Scientist: How does a binder grip a site where exposed aromatic rings and strand backbone lie among charges of both signs? The target is the bacterial putative septation protein SpoVG: MQITDIKIRRIYQDNRLRALVSLTLDGELAVHDIKVIEGPERLFVAMPSRRDDNGTFRDIVHPITSDMRQRVESQILAAYHAYIDALKSTRDIQPKEEAPAENAPAQEE

The starting design is a 94-residue minibinder: GEEGEGEEELTEEEEEIAQNLLNENEYEPPMREAALLLRELYEKNPKRALKFLRRLARMAKRVSAKVRKKFVEIHEKVFADKPEFLAALRKYFQ

Colleague: We compare each mutant with the incumbent, the best design so far. All structures and outcomes here are computed, not measured.

Scientist: Is asparagine in place of binder Pro30 expected to raise or lower binding?

Colleague: Raise it greatly, the prediction says. This second-helix position still rests on target Phe44 and adds a hydrogen bond to target Val45's backbone. Binder loop residues Leu22 and Glu24 also gain backbone hydrogen bonds with target Phe57. Both changes plausibly help, and this mutant becomes the incumbent.

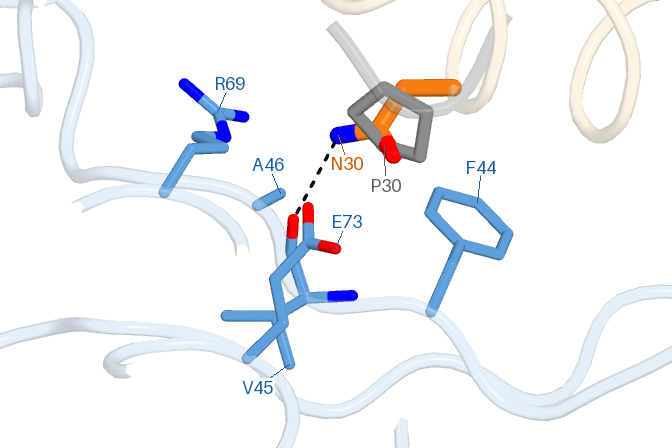
Asparagine (orange) replaces binder Pro30 (gray) near target Phe44 and Val45 (blue). These views use one predicted model apiece and draw its polar contacts as dashes; the discussion ignores those that don't recur across predictions.

Scientist: Which is predicted to bind more tightly, the incumbent or the mutant with histidine in place of Asn25?

Colleague: Neither; they look equivalent, so asparagine stays. Both reach from the binder's loop to target Asp59's backbone. Histidine gives up a hydrogen bond to target His62 but meets target Arg58, perhaps an even trade.

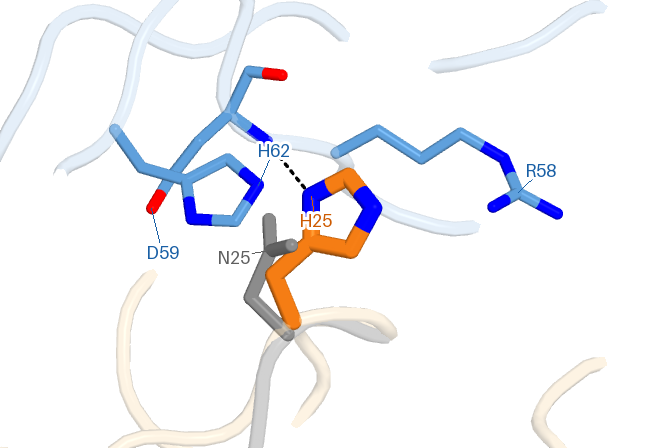
Histidine replaces binder Asn25 near target Arg58, Asp59 and His62.

Scientist: Is valine in place of Glu16, with lysine in place of Tyr27, an upgrade or a downgrade?

Colleague: A large predicted downgrade. In the first helix, valine keeps contact with target Ile37 but forfeits the salt bridge to target Lys35. In the loop, lysine loses tyrosine's hydrogen bond to target Glu73. The backbone pairing with target Phe57 also disappears, and neither replacement can be singled out.

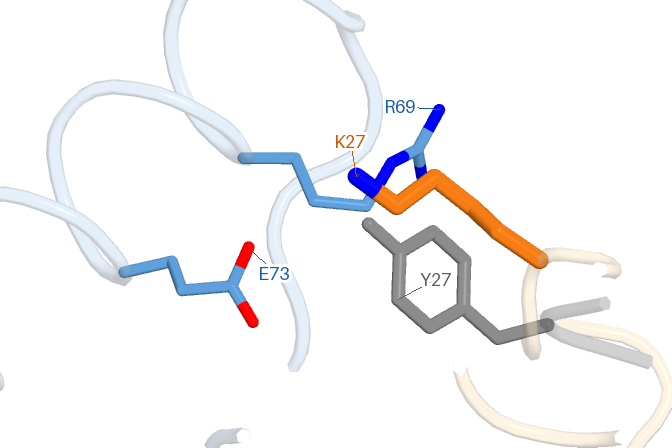
Lysine replaces binder Tyr27 near target Arg69 and Glu73.

Scientist: Would glutamine in place of Leu36 be expected to mature affinity?

Colleague: No, it sharply erodes predicted affinity. This second-helix side chain still lies against target Pro40 and Glu41, even adding a hydrogen bond to the latter. That bond probably cannot make up for leucine's nonpolar fit.

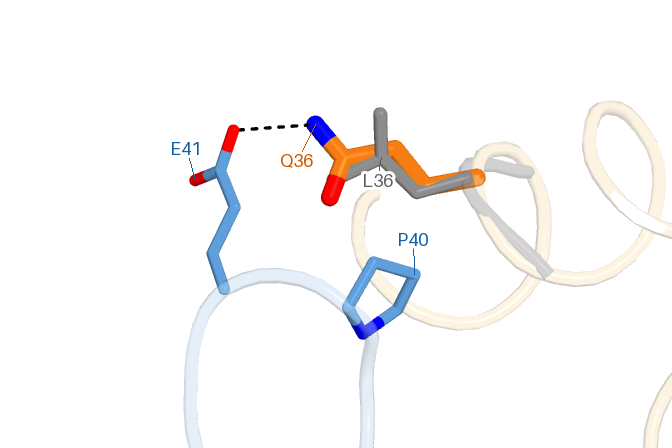
Glutamine replaces binder Leu36 beside target Pro40 and Glu41.

Scientist: Do tyrosine in place of Asn23 and aspartate in place of Glu24 tighten or loosen the modelled complex?

Colleague: They loosen it considerably in the model. Tyrosine loses asparagine's hydrogen bond to target Asp59, while aspartate lets go of target Arg58. Backbone pairing with target Phe57 vanishes, suggesting that together they unseat the loop.

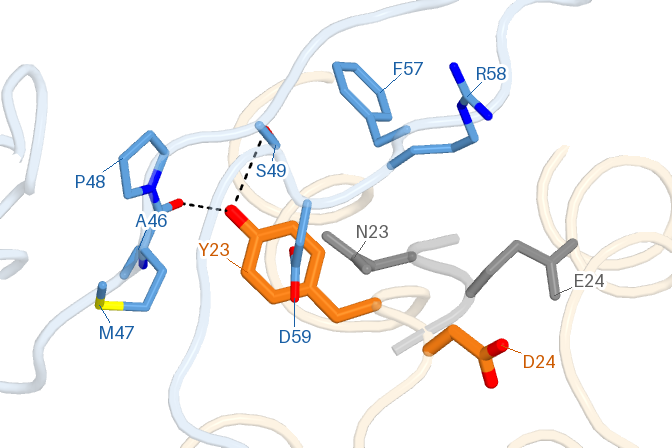
Tyrosine and aspartate replace binder Asn23 and Glu24 near target Phe57, Arg58 and Asp59.

Scientist: Should serine in place of Gln19 raise or lower predicted binding?

Colleague: Neither, most likely, so the incumbent stands. The shorter first-helix side chain drops a hydrogen bond to target Ser49 but still touches target Phe57. That bond seems dispensable.

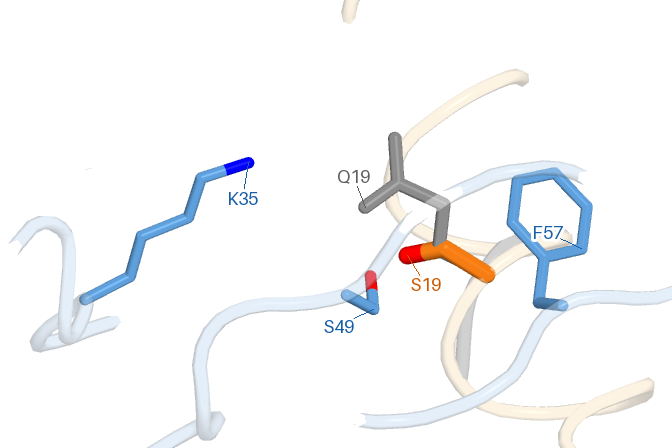
Serine replaces binder Gln19 near target Ser49 and Phe57.

Scientist: Compare the incumbent with glycine in place of Glu33 plus alanine in place of Leu37. Which is favored?

Colleague: The incumbent, by a wide predicted margin. Glycine surrenders a salt bridge to target Arg42 and a hydrogen bond to target Glu41's backbone. Alanine no longer reaches target Pro40 or Phe44. Together they probably hollow out the second helix's binding face.

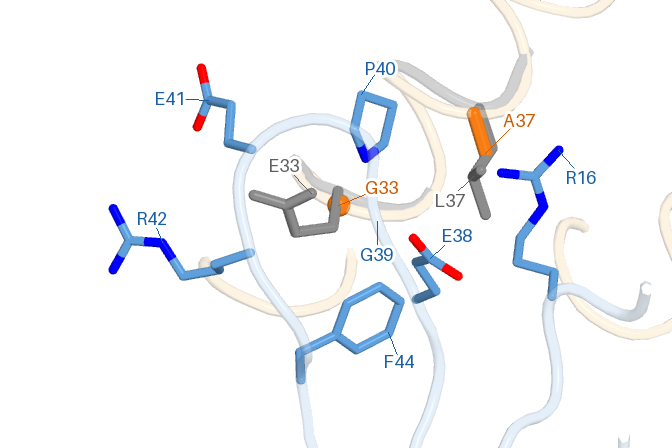
Glycine and alanine replace binder Glu33 and Leu37 near target Pro40, Arg42 and Phe44.

Scientist: Is phenylalanine in place of Leu36 a step up or down?

Colleague: A long step down, as computed. The ring touches target Pro40 and Glu41 just as leucine does, so the contacts don't explain it. Since glutamine also fares badly, shape may matter alongside hydrophobicity.

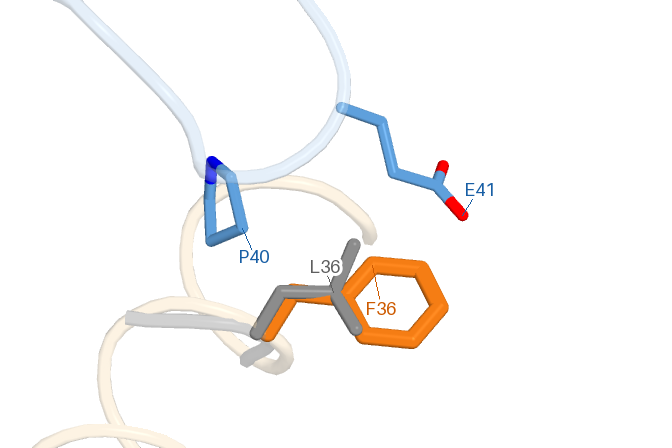
Phenylalanine replaces binder Leu36 beside target Pro40 and Glu41.

Scientist: Would isoleucine in place of Glu16, with methionine in place of Leu37, mature predicted affinity?

Colleague: Yes, predicted affinity improves, and both replacements join the incumbent. Isoleucine trades the salt bridge with target Lys35 for packing against target Arg16, retaining target Ile37. Methionine keeps target Arg16 and Pro40 but leaves Phe44. Elsewhere, binder Glu12 gains a hydrogen bond to target Asn15, and binder Pro29's backbone gains one to target Arg42. Nonpolar packing along target Arg16 may help, but neither replacement earns the credit alone.

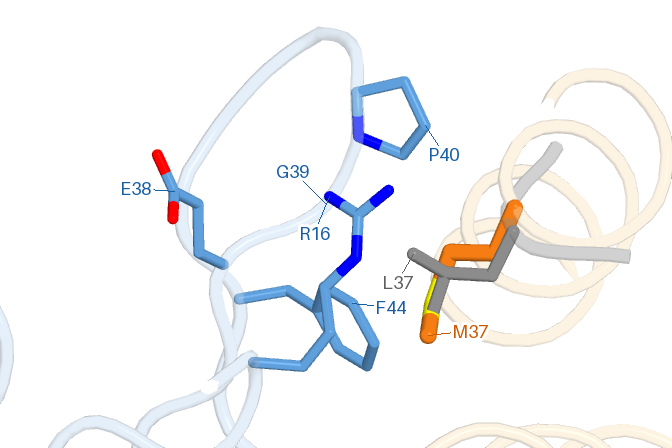
Methionine replaces binder Leu37 near target Arg16, Pro40 and Phe44.

Scientist: Do lysine in place of Asn23 and tyrosine in place of Met59 tighten or loosen the modelled complex?

Colleague: The model has it much looser. Lysine forms a salt bridge with target Asp59, and tyrosine, in the third helix, hydrogen-bonds to target Arg51, which methionine only grazes. However, the loop loses its backbone pairing with target Phe57, which may outweigh both gains.

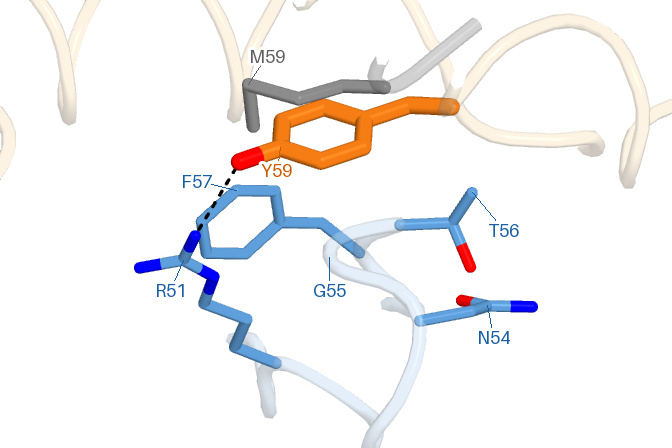
Tyrosine replaces binder Met59 near target Arg51, Gly55 and Phe57.

Scientist: Would asparagine in place of Glu13, with aspartate in place of Asn30, raise or lower expected binding?

Colleague: Lower it, by prediction. The first helix loses a salt bridge to target Arg16. Aspartate gains one with target Arg42, but loses the hydrogen bond to target Val45 and sits near negatively charged target Glu73. Either replacement could be responsible.

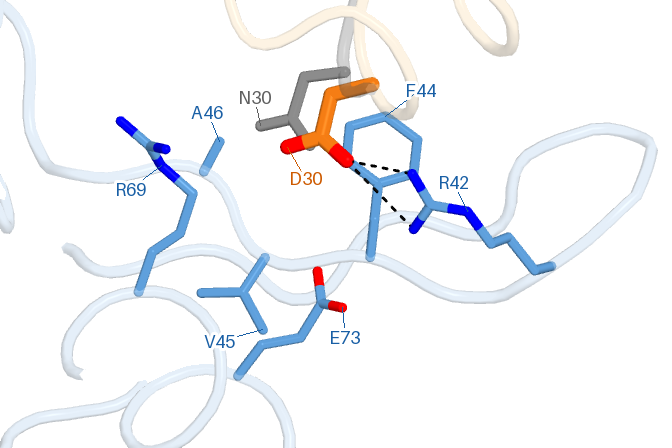
Aspartate replaces binder Asn30 near target Arg42, Val45 and Glu73.

Scientist: Which is modelled as tighter, the incumbent or glutamate in place of Leu22 plus valine in place of Glu24?

Colleague: The incumbent is predicted to be far tighter. The new glutamate forms a salt bridge with target Arg58, but both loop positions lose their backbone bonds to target Phe57, and the binder shifts on the target. Again, a charge pair seems a poor substitute for backbone pairing.

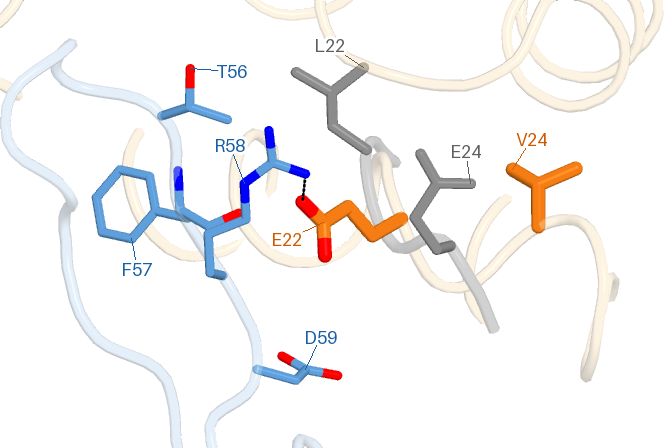
Glutamate and valine replace binder Leu22 and Glu24 near target Phe57 and Arg58, with the old binder laid onto the new pose.

Scientist: Is phenylalanine in place of both Glu12 and Leu36 an upgrade or a downgrade?

Colleague: A steep predicted downgrade. In the first helix, the hydrogen bond to target Asn15 gives way to packing against target Asn15 and Leu17. Binder position 36 keeps its partners, but phenylalanine there is costly alone in the earlier mutant and may account for much of this loss.

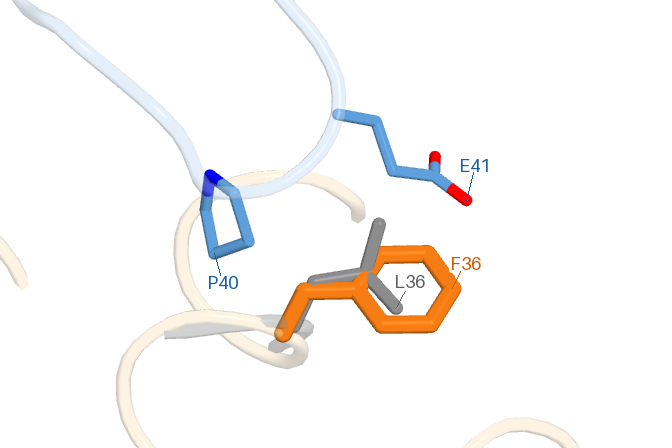
Phenylalanine replaces binder Leu36 next to target Pro40 and Glu41.

Scientist: Is glutamate in place of Asn23 predicted to mature affinity?

Colleague: No, computed affinity falls heavily. Glutamate hydrogen-bonds to target Asp59's backbone but brings a negative charge beside that acidic side chain. Repulsion may contribute, though the loop's pairing with target Phe57 also fails in the mutants carrying tyrosine or lysine here.

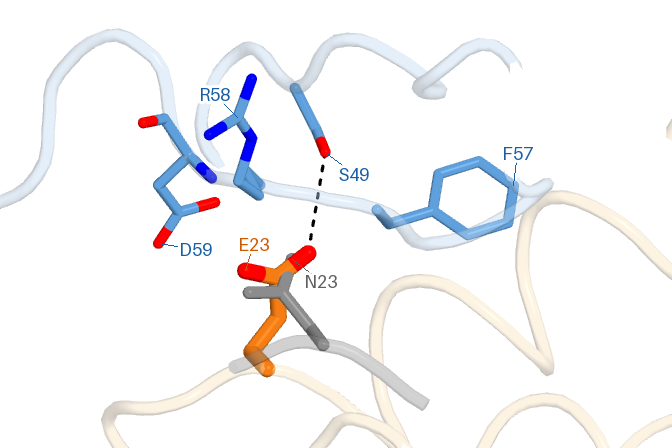
Glutamate replaces binder Asn23 near target Phe57 and Asp59.

Scientist: Does methionine in place of Asn23 tighten or loosen the modelled complex?

Colleague: It loosens it in the model. Methionine merely brushes target Phe57 and Asp59, without asparagine's hydrogen bond, and binder Leu22 and Asn25 lose their bonds to the target's backbone. Since a neutral replacement also suffers, asparagine's compact amide probably helps position the loop.

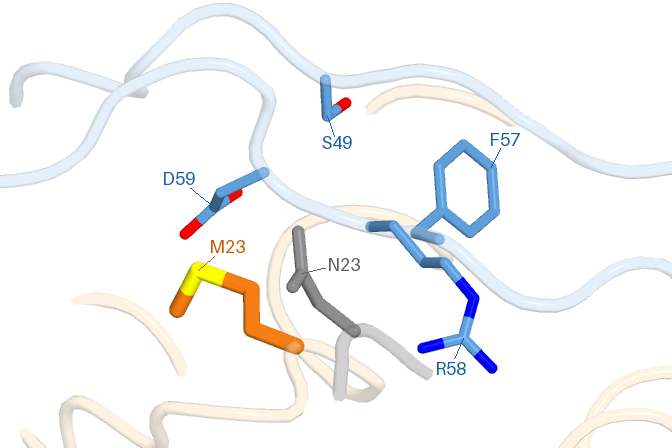
Methionine replaces binder Asn23 near target Phe57 and Asp59.

Scientist: Should isoleucine in place of Glu12, with glutamine in place of Met37, raise or lower predicted binding?

Colleague: A large drop is expected. Isoleucine loses the hydrogen bond to target Asn15. Glutamine keeps target Arg16 and Pro40 and adds a bond to target Glu38's backbone. Stripping water from its amide may be costly, though the two effects aren't separated.

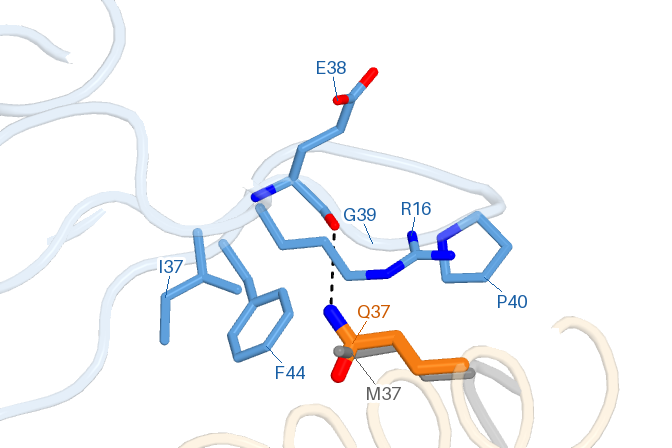
Glutamine replaces binder Met37 near target Arg16, Glu38 and Pro40.

Scientist: Compare the incumbent with leucine in place of Asn30 plus lysine in place of Leu36. Which is favored?

Colleague: The predictions strongly favor the incumbent. Leucine still meets target Phe44, but its side chain cannot hydrogen-bond to target Val45. Lysine retains target Pro40 yet loses Glu41, despite their opposite charges. Both losses may contribute.

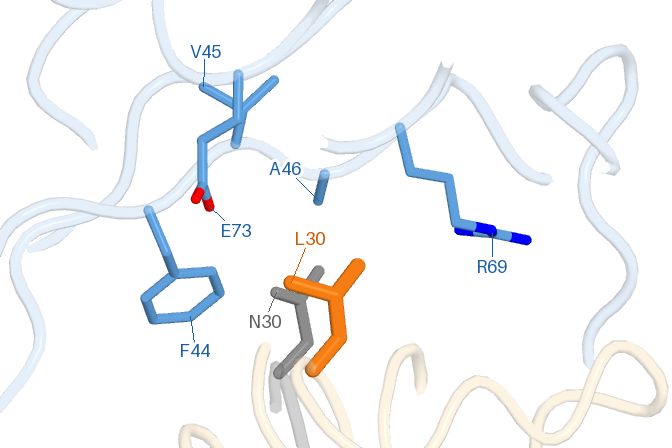
Leucine replaces binder Asn30 near target Phe44 and Val45.

Scientist: Is valine in place of Arg62 an upgrade or a downgrade?

Colleague: Essentially a lateral move in the predictions, so arginine stays. Either side chain reaches target Asn54 from the third helix, suggesting that this contact needs no charge.

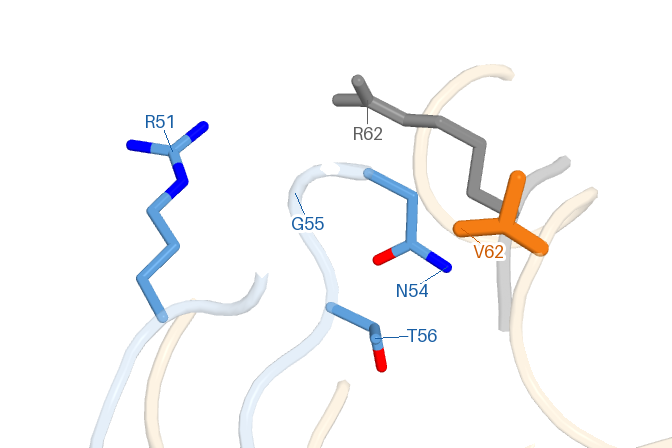
Valine replaces binder Arg62 near target Asn54.

Scientist: Which design ranks highest overall?

Colleague: The one with asparagine in place of Pro30, isoleucine in place of Glu16 and methionine in place of Leu37, predicted to bind far better than the start: GEEGEGEEELTEEEEIIAQNLLNENEYEPNMREAALMLRELYEKNPKRALKFLRRLARMAKRVSAKVRKKFVEIHEKVFADKPEFLAALRKYFQ

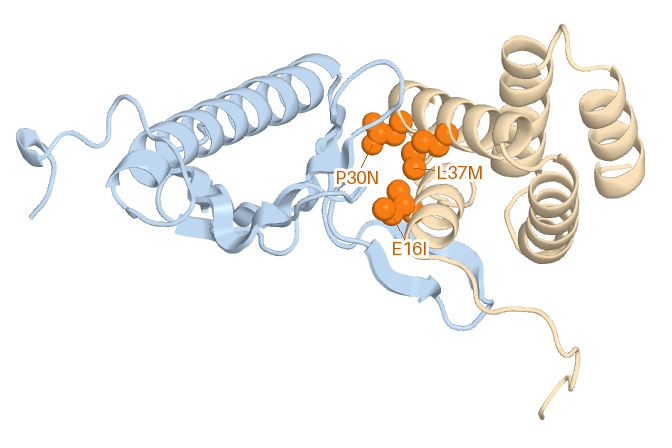
The final complex shows the target in pale blue, the binder in pale orange and the changed side chains as orange spheres.

Scientist: So what does this target want from a binder?

Colleague: The predictions favor a binder loop whose backbone at positions 22 and 24 pairs with target Phe57, with Asn23 between them hydrogen-bonding to target Asp59. Along the binder's second helix, they favor a small neutral amide at 30 for target Phe44 and Val45, and leucine at 36 against target Pro40 and Glu41. Paired replacements also support glutamate at binder position 33 facing target Arg42, and isoleucine at 16 with methionine at 37 around target Arg16.

Binder positions 19, 25 and 62 tolerate the replacements tried. The predictions argue against polar or aromatic side chains at 36, trimming 33 and 37 together, and adding salt bridges at the expense of hydrogen bonds to the target's backbone.